The target is a DUF4440 domain-containing protein from Actinomadura.

Target sequence: MDFAETLISLEYELWTAMTAPTRREAFFEERLIDEGGLTVMAPLCMIDRETVLKEAAAAPPVLEFELDDPRVIRQTDDSALVVYMMTHRREGHPKLVGGVTSAYLRRDGKWWLAYHQVTPYGEA

Starting minibinder: MIVGMSDEDARRFLEILRSALSALEQDREEAIASGDDESPREARELRFLIQDIRQHIAALEEYLRSR

All structures and changes in binding described here come from computation, and none has been measured.

## Variant 1: positions 48 and 52

The binder's phenylalanine 48 changes to leucine and aspartate 52 to glycine. Phe48 rests on target Met85 and Tyr121, while Asp52 hydrogen-bonds to target Thr119 and Tyr121. After these mutations, the predicted affinity is about the same, and the starting design remains the reference. Leu48 keeps the same partners, but Gly52 only grazes the target. The aspartate's hydrogen bonds therefore seem to contribute little net benefit.

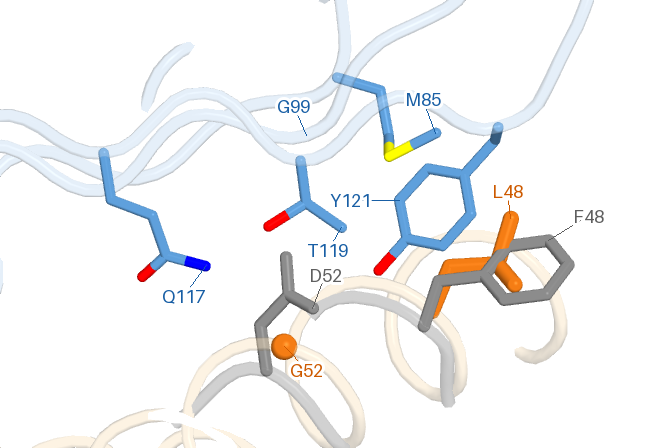
Phenylalanine 48 to leucine and aspartate 52 to glycine near target Met85, Thr119 and Tyr121, with old side chains gray, new ones orange and target residues blue. Each close-up shows one of several predicted models, with close polar atoms joined by dashes; the discussion ignores those that don't recur across predictions.

## Variant 2: position 17

In the binder's first helix, leucine 17, which touches target Leu81, changes to histidine. The result is probably a better binder, and it becomes the reference. His17 lies against target Tyr115. A ring with polar nitrogens may suit this tyrosine, which is itself both aromatic and polar.

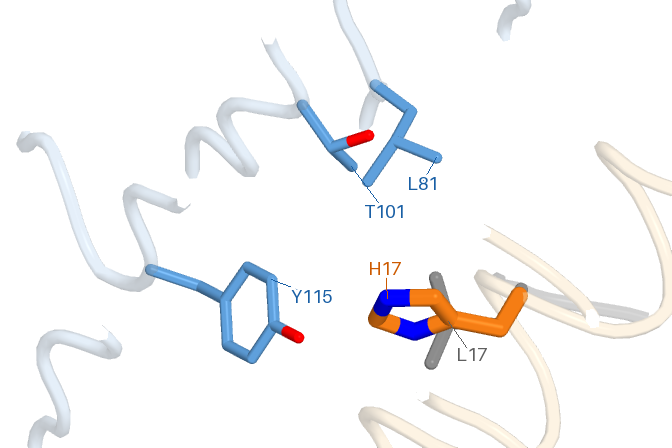
Leucine 17 to histidine, with target Leu81, Thr101 and Tyr115.

## Variant 3: positions 3, 5 and 17

Valine 3 changes to methionine, methionine 5 to phenylalanine and histidine 17 to tryptophan. In the binder's N-terminal loop, Val3 brushes target Leu38 and Met46 and Met5 leans on both; His17 meets target Tyr115. Compared with the reference, these mutations produce looser predicted binding. No reliable placement emerges. Every new side chain is larger, so crowding is plausible, but its source cannot be identified.

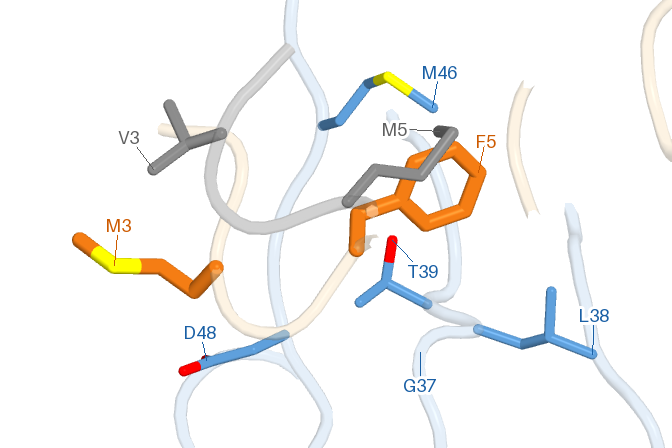
Methionine 5 to phenylalanine and valine 3 to methionine, near target Leu38, Thr39 and Met46.

## Variant 4: positions 19 and 52

Serine 19 changes to glutamine and aspartate 52 to methionine. Ser19 scarcely reaches target Ile73, and Asp52 hydrogen-bonds to target Thr119 and Tyr121. In the prediction, this variant looks like a far better binder, and it becomes the reference.

Gln19 extends to target Gln75, and Met52 lies across target Gly99, Thr101 and Thr119. The binder's N-terminus also gains backbone hydrogen bonds to target Asp48 and Thr51. Methionine may cover the strand surface without the cost of burying a charge, although the two mutations cannot be credited separately.

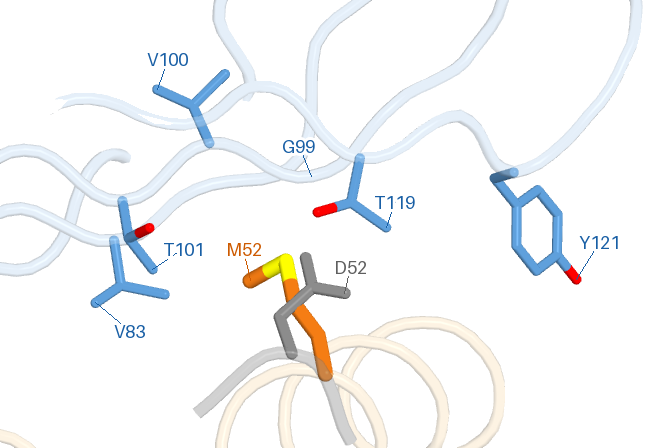
Aspartate 52 to methionine, with target Gly99, Thr101, Thr119 and Tyr121.

## Variant 5: position 56

In the binder's second helix, histidine 56 changes to glutamate. His56 touches target Met41, Thr101 and Gln117 and hydrogen-bonds to target Tyr115. After this mutation, the computed affinity is essentially unchanged, and the reference stays. Glu56 hydrogen-bonds to target Thr101 and Tyr115 and still reaches Gln117, perhaps offsetting the lost Met41 contact.

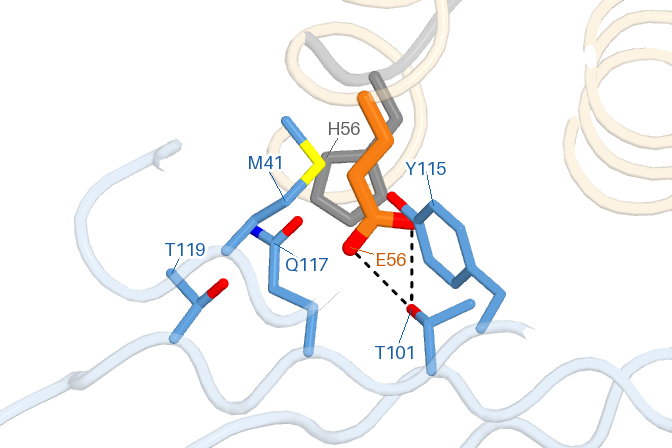
Histidine 56 to glutamate, with target Met41, Thr101, Tyr115 and Gln117.

## Variant 6: positions 4, 19 and 20

Glycine 4 changes to alanine, glutamine 19 to serine and alanine 20 to asparagine. Gly4 skims target Met46, Gln19 meets target Gln75, and Ala20 sits against target Ile73. This is probably a much worse binder, and its position on the target is uncertain. Serine 19 was accommodated in earlier designs, so suspicion falls more on restricting the loop glycine or pressing a polar asparagine against the isoleucine.

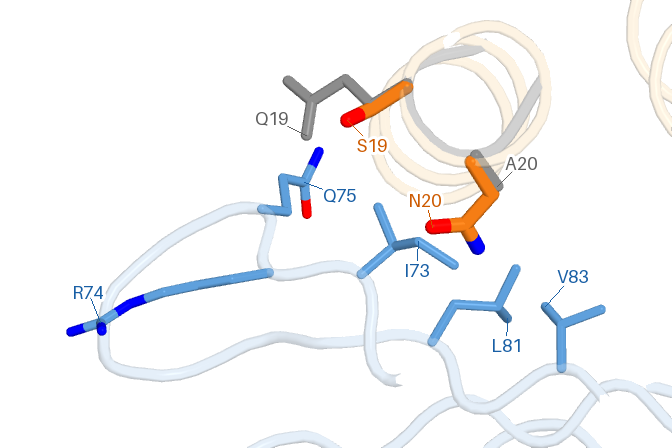
Alanine 20 to asparagine and glutamine 19 to serine, laid onto the earlier design's pose near target Ile73, Gln75 and Leu81.

## Variant 7: positions 4, 16 and 52

Glycine 4 changes to valine, isoleucine 16 to asparagine and methionine 52 to lysine. Gly4 lies just beside target Met46; Ile16 contacts target Gln75, Ala80 and Leu81; and Met52 covers target Gly99, Thr101 and Thr119. Relative to the reference, the mutations produce far looser predicted binding. The complex cannot be modelled with confidence. Replacing nonpolar contacts with an amide and a charge is probably costly, and valine may also strain the loop.

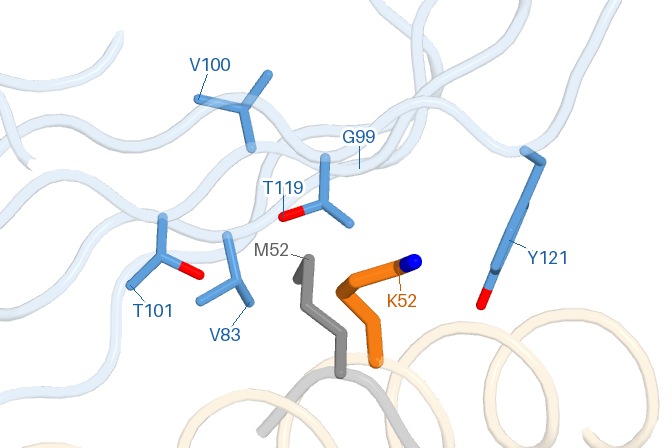
Methionine 52 to lysine, with target Gly99, Thr101 and Thr119.

## Variant 8: positions 2, 37 and 56

Isoleucine 2 changes to valine, aspartate 37 to proline and histidine 56 to aspartate. Ile2 touches target Cys45, Asp37 has no lasting partner, and His56 nestles among target Met41, Thr101, Tyr115 and Gln117. The modelled variant looks like a worse binder than the reference.

Asp56 hydrogen-bonds to target Thr101 and Tyr115 but lacks the close packing that histidine and glutamate provide, perhaps because it is shorter. Val2 shifts to target Met46, Pro37 makes no steady contact, and the binder's N-terminal hydrogen bonds to target Asp48 and Thr51 disappear. Position 56 may thus be only part of the cause.

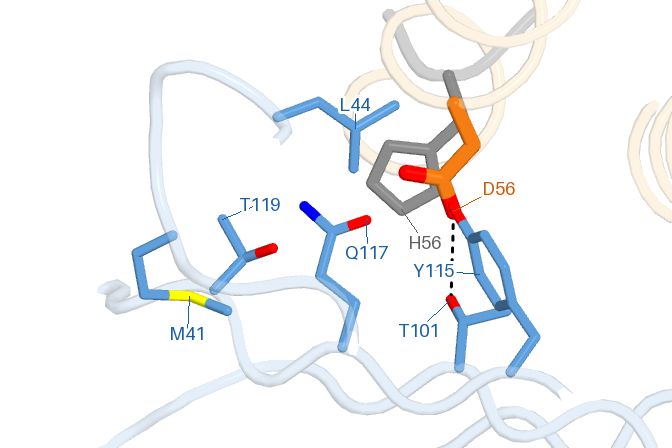
Histidine 56 to aspartate, with target Met41, Thr101, Tyr115 and Gln117.

## Variant 9: positions 41 and 46

Arginine 41 changes to valine and leucine 46 to arginine. The binder's Arg41 forms a salt bridge with target Asp68, and its Leu46 lightly touches target Arg71. After these mutations, the expected affinity is much lower. Neither new residue holds a contact, and the bridge from binder Glu42 to target Arg71 also breaks. Charge complementarity probably suffers, with one favorable pair removed and a positive charge added near a target arginine.

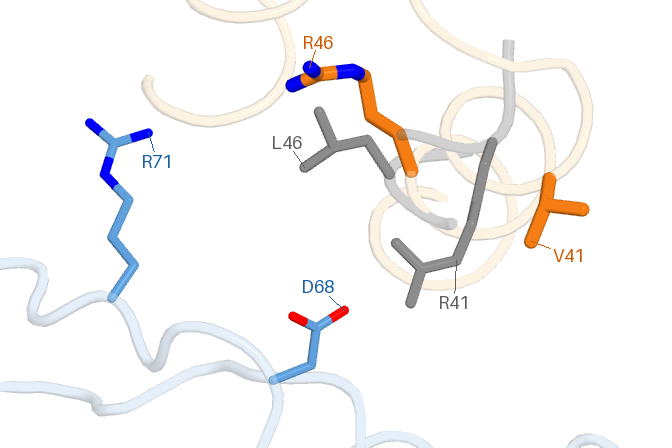
Arginine 41 to valine and leucine 46 to arginine, with target Asp68 and Arg71.

## Variant 10: positions 1, 11 and 16

Methionine 1 changes to glycine, arginine 11 to glutamate and isoleucine 16 to leucine. Met1 hydrogen-bonds through its backbone to target Asp48 and Thr51, Arg11 has no regular partner, and Ile16 contacts target Gln75, Ala80 and Leu81. This is probably a better binder, and all three mutations pass into the new reference.

Gly1 and Leu16 keep their predecessors' partners, Glu11 stays free, and binder Glu15 now meets target Gln75. These small differences do not clearly explain the gain, though leucine's greater preference for helices may help.

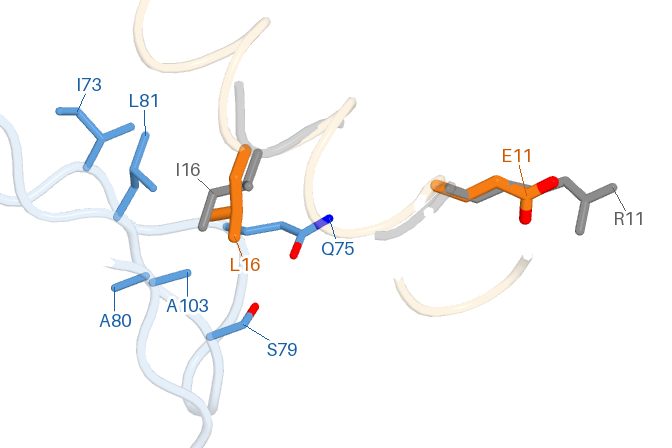
Isoleucine 16 to leucine and arginine 11 to glutamate, with target Gln75, Ala80 and Leu81.

## Variant 11: positions 27 and 60

Aspartate 27 changes to glutamate and leucine 60 to phenylalanine. Asp27 pairs with target Arg71, and Leu60 rests against target Met41 and Leu44. Compared with the reference, the mutations produce roughly equivalent predicted binding and are not retained. Phe60 keeps both partners and adds target Tyr115. Glu27 keeps its salt bridge but approaches the like-charged target Asp69, while binder Glu42 loses its bridge to target Arg71. Gains and losses may cancel.

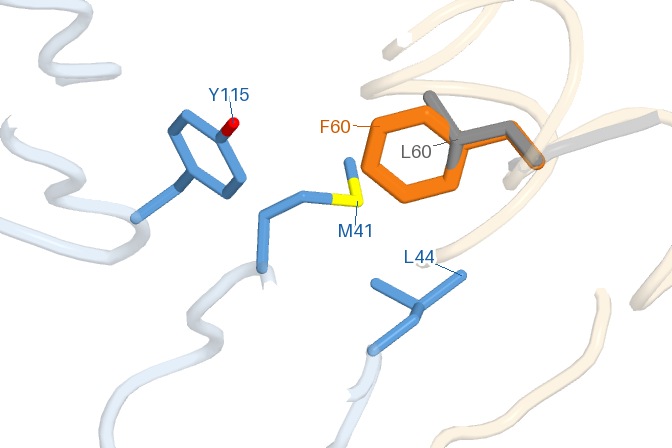
Leucine 60 to phenylalanine, with target Met41, Leu44 and Tyr115.

## Variant 12: position 60

The binder's leucine 60, in contact with target Met41 and Leu44, changes to methionine. In the prediction, this variant looks like a worse binder than the reference. Met60 reaches target Tyr115 but leaves both original partners, and binder Met5 and Phe13 lose target Thr39. Since phenylalanine retains Met41 and Leu44, covering that nonpolar pair seems more valuable than reaching the tyrosine.

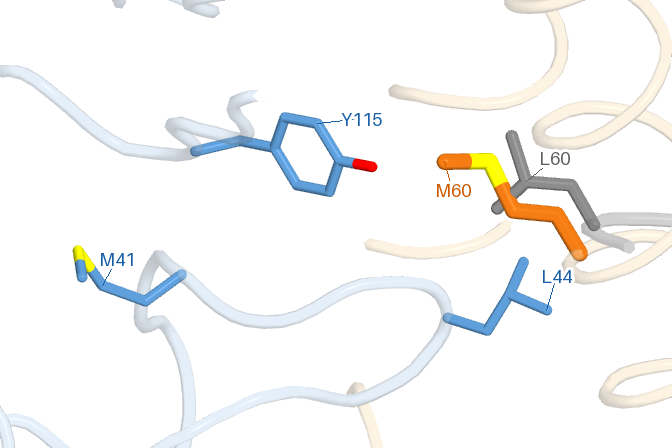
Leucine 60 to methionine, with target Met41, Leu44 and Tyr115.

## Variant 13: positions 3 and 15

Valine 3 changes to methionine and glutamate 15 to alanine. Val3 lies against target Met46 and shares a backbone hydrogen bond with it, while Glu15 touches target Gln75. After these mutations, the predicted affinity is about the same, so the reference stands. Met3 preserves the backbone bond and adds target Gly36 and Asp48. Ala15 nearly loses target Gln75, and binder His17 loses a hydrogen bond to target Tyr115. The backbone pairing at position 3 may matter more than the side chain.

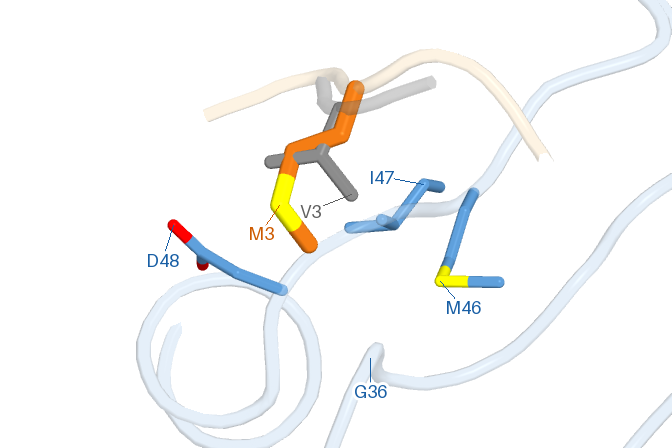
Valine 3 to methionine, with target Gly36, Met46 and Asp48.

## Variant 14: positions 27 and 48

Aspartate 27 changes to glycine and phenylalanine 48 to threonine. Asp27 bridges to target Arg71, and Phe48 spans target Met85 and Tyr121. The change is probably neutral for binding and is not carried forward. Gly27 loses the bridge and Thr48 keeps only Met85, while binder His17 gains a hydrogen bond to target Thr101. Neither the aspartate nor the aromatic ring appears essential, though the new bond may compensate.

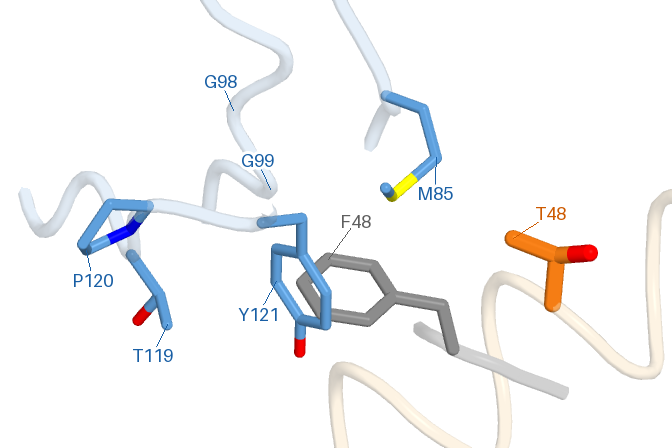
Phenylalanine 48 to threonine, with target Met85 and Tyr121.

## Variant 15: positions 16, 20 and 59

Leucine 16 changes to tyrosine, alanine 20 to leucine and alanine 59 to leucine. Leu16 fits against target Gln75, Ala80 and Leu81, Ala20 meets target Ile73, and Ala59 grazes target Met41 and Leu44. Against the reference, these mutations produce much looser computed binding. No dependable arrangement is found. Positions 16 and 20 lie a turn apart on one helix face, so enlarging both may push that helix off the target.

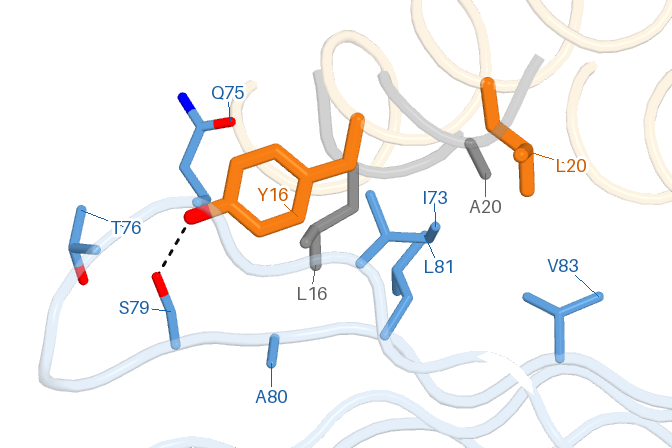
Leucine 16 to tyrosine and alanine 20 to leucine, with target Ile73, Gln75, Ala80 and Leu81.

## Variant 16: positions 20, 48 and 49

Alanine 20 changes to valine, phenylalanine 48 to alanine and leucine 49 to lysine. Ala20 touches target Ile73, Phe48 covers target Met85 and Tyr121, and Leu49 lies on target Val83, Tyr84 and Met85. The modelled variant looks like a far worse binder than the reference.

The binder shifts, and its Gly1 loses the bonds to target Asp48 and Thr51. Val20 still meets target Ile73, but Ala48 keeps only Tyr121 and Lys49 only Met85. Because position 48 tolerates smaller residues in other variants, the likelier causes are charge on a nonpolar patch at 49 and added bulk at 20.

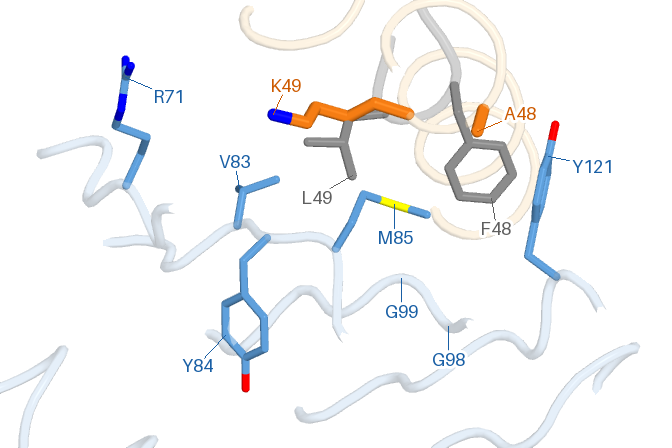
Phenylalanine 48 to alanine and leucine 49 to lysine, with target Val83, Tyr84, Met85 and Tyr121.

## Variant 17: position 24

The binder's leucine 24, which makes only glancing contact with target Arg71 and Val83, changes to asparagine. After this mutation, the predicted affinity is far lower. The binder has no well-defined placement. Such slight contacts do not explain the loss; leucine may instead support the binder's own fold, which the polar, helix-disfavoring asparagine could weaken.

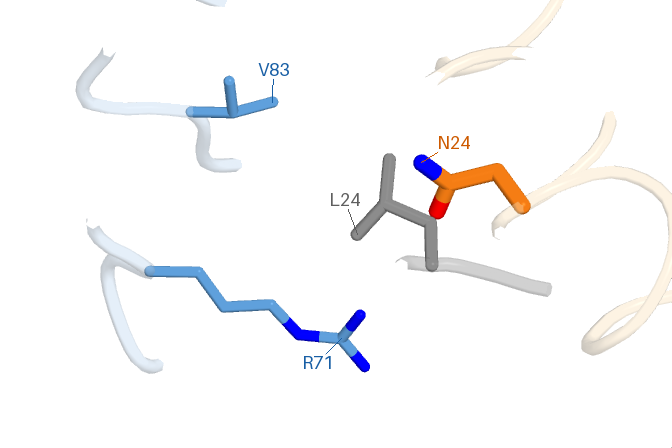
Leucine 24 to asparagine, with target Arg71 and Val83.

## Variant 18: positions 19 and 52

Glutamine 19 and methionine 52 both change to phenylalanine. Gln19 touches target Gln75, and Met52 lies over target Gly99 and Thr119. The result is probably a much worse binder. Phe19 adds target Ile73, and Phe52 meets target Gly99, Val100, Thr101 and Tyr121, but binder Met5 and Phe13 lose target Thr39 and binder Glu15 loses target Gln75. The rigid rings may gain local contact at the expense of the overall fit.

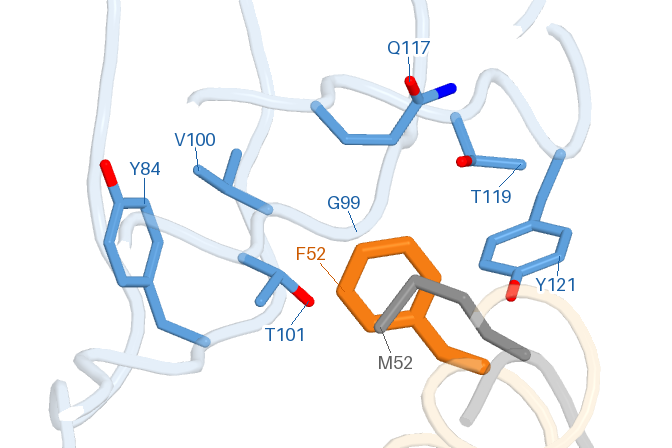
Methionine 52 to phenylalanine, with target Gly99, Val100, Thr101 and Tyr121.

## Variant 19: position 13

The binder's phenylalanine 13, surrounded by target Thr39, Ala103, Ala114 and Tyr115, changes to isoleucine. Compared with the reference, this produces looser predicted binding. Ile13 no longer reaches target Thr39, and the binder's N-terminal loop loses contacts with target Cys45, Met46 and Thr51. A new salt bridge from binder Asp9 to target Arg107 does not make up the difference. The ring probably fills this pocket more completely and helps seat the loop.

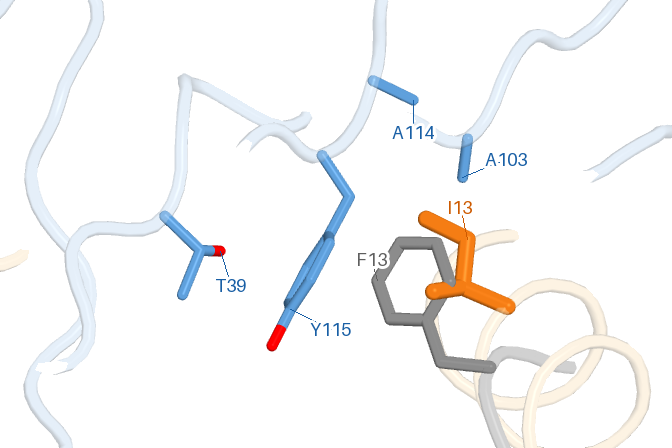
Phenylalanine 13 to isoleucine, with target Thr39, Ala103, Ala114 and Tyr115.

## The final design

Variant 10 is the best design overall, with a confidently modelled interface and far better predicted binding than the start. It carries methionine 1 to glycine, arginine 11 to glutamate, isoleucine 16 to leucine, leucine 17 to histidine, serine 19 to glutamine and aspartate 52 to methionine.

Final sequence: GIVGMSDEDAERFLELHRQALSALEQDREEAIASGDDESPREARELRFLIQMIRQHIAALEEYLRSR

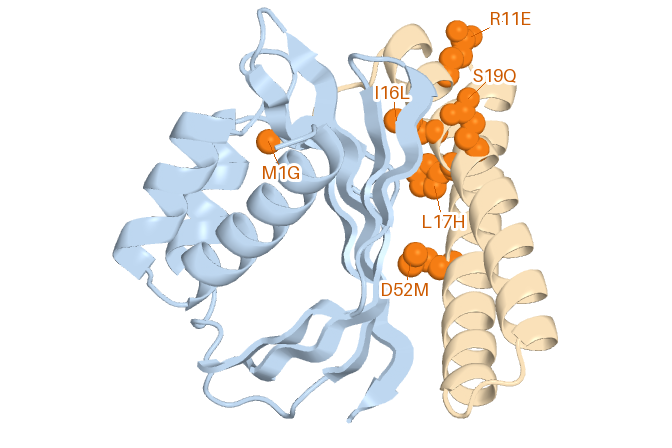
The final complex, with the target pale blue, the binder pale orange and side chains that differ from the start as orange spheres.

## What the target asks of a binder

The predictions favor two helices laid against the target's strands, with an N-terminal loop pairing through its backbone with target Met46 and Asp48. Single mutations give the clearest guidance: binder position 13 favors phenylalanine over isoleucine, 17 histidine over leucine, and 24 leucine over asparagine. Position 56 accepts histidine or glutamate beside target Tyr115, and 60 needs a nonpolar side chain that stays on target Met41 and Leu44.

Combined mutations suggest, less firmly, leucine at binder positions 16 and 49, a small alanine at 20 against target Ile73, glutamine at 19, and flexible methionine at 52 over target Gly99. They also favor keeping the salt bridges from binder Arg41 and Glu42 to target Asp68 and Arg71. Binder positions 3, 15, 27 and 48 appear more forgiving.

The predictions discourage polar or charged replacements at binder positions 16, 24 and 49, lysine at 52, extra bulk at 16 and 20, paired aromatic rings at 19 and 52, and positive charge near target Arg71. Added contacts are unlikely to help when they displace those already holding the binder in place.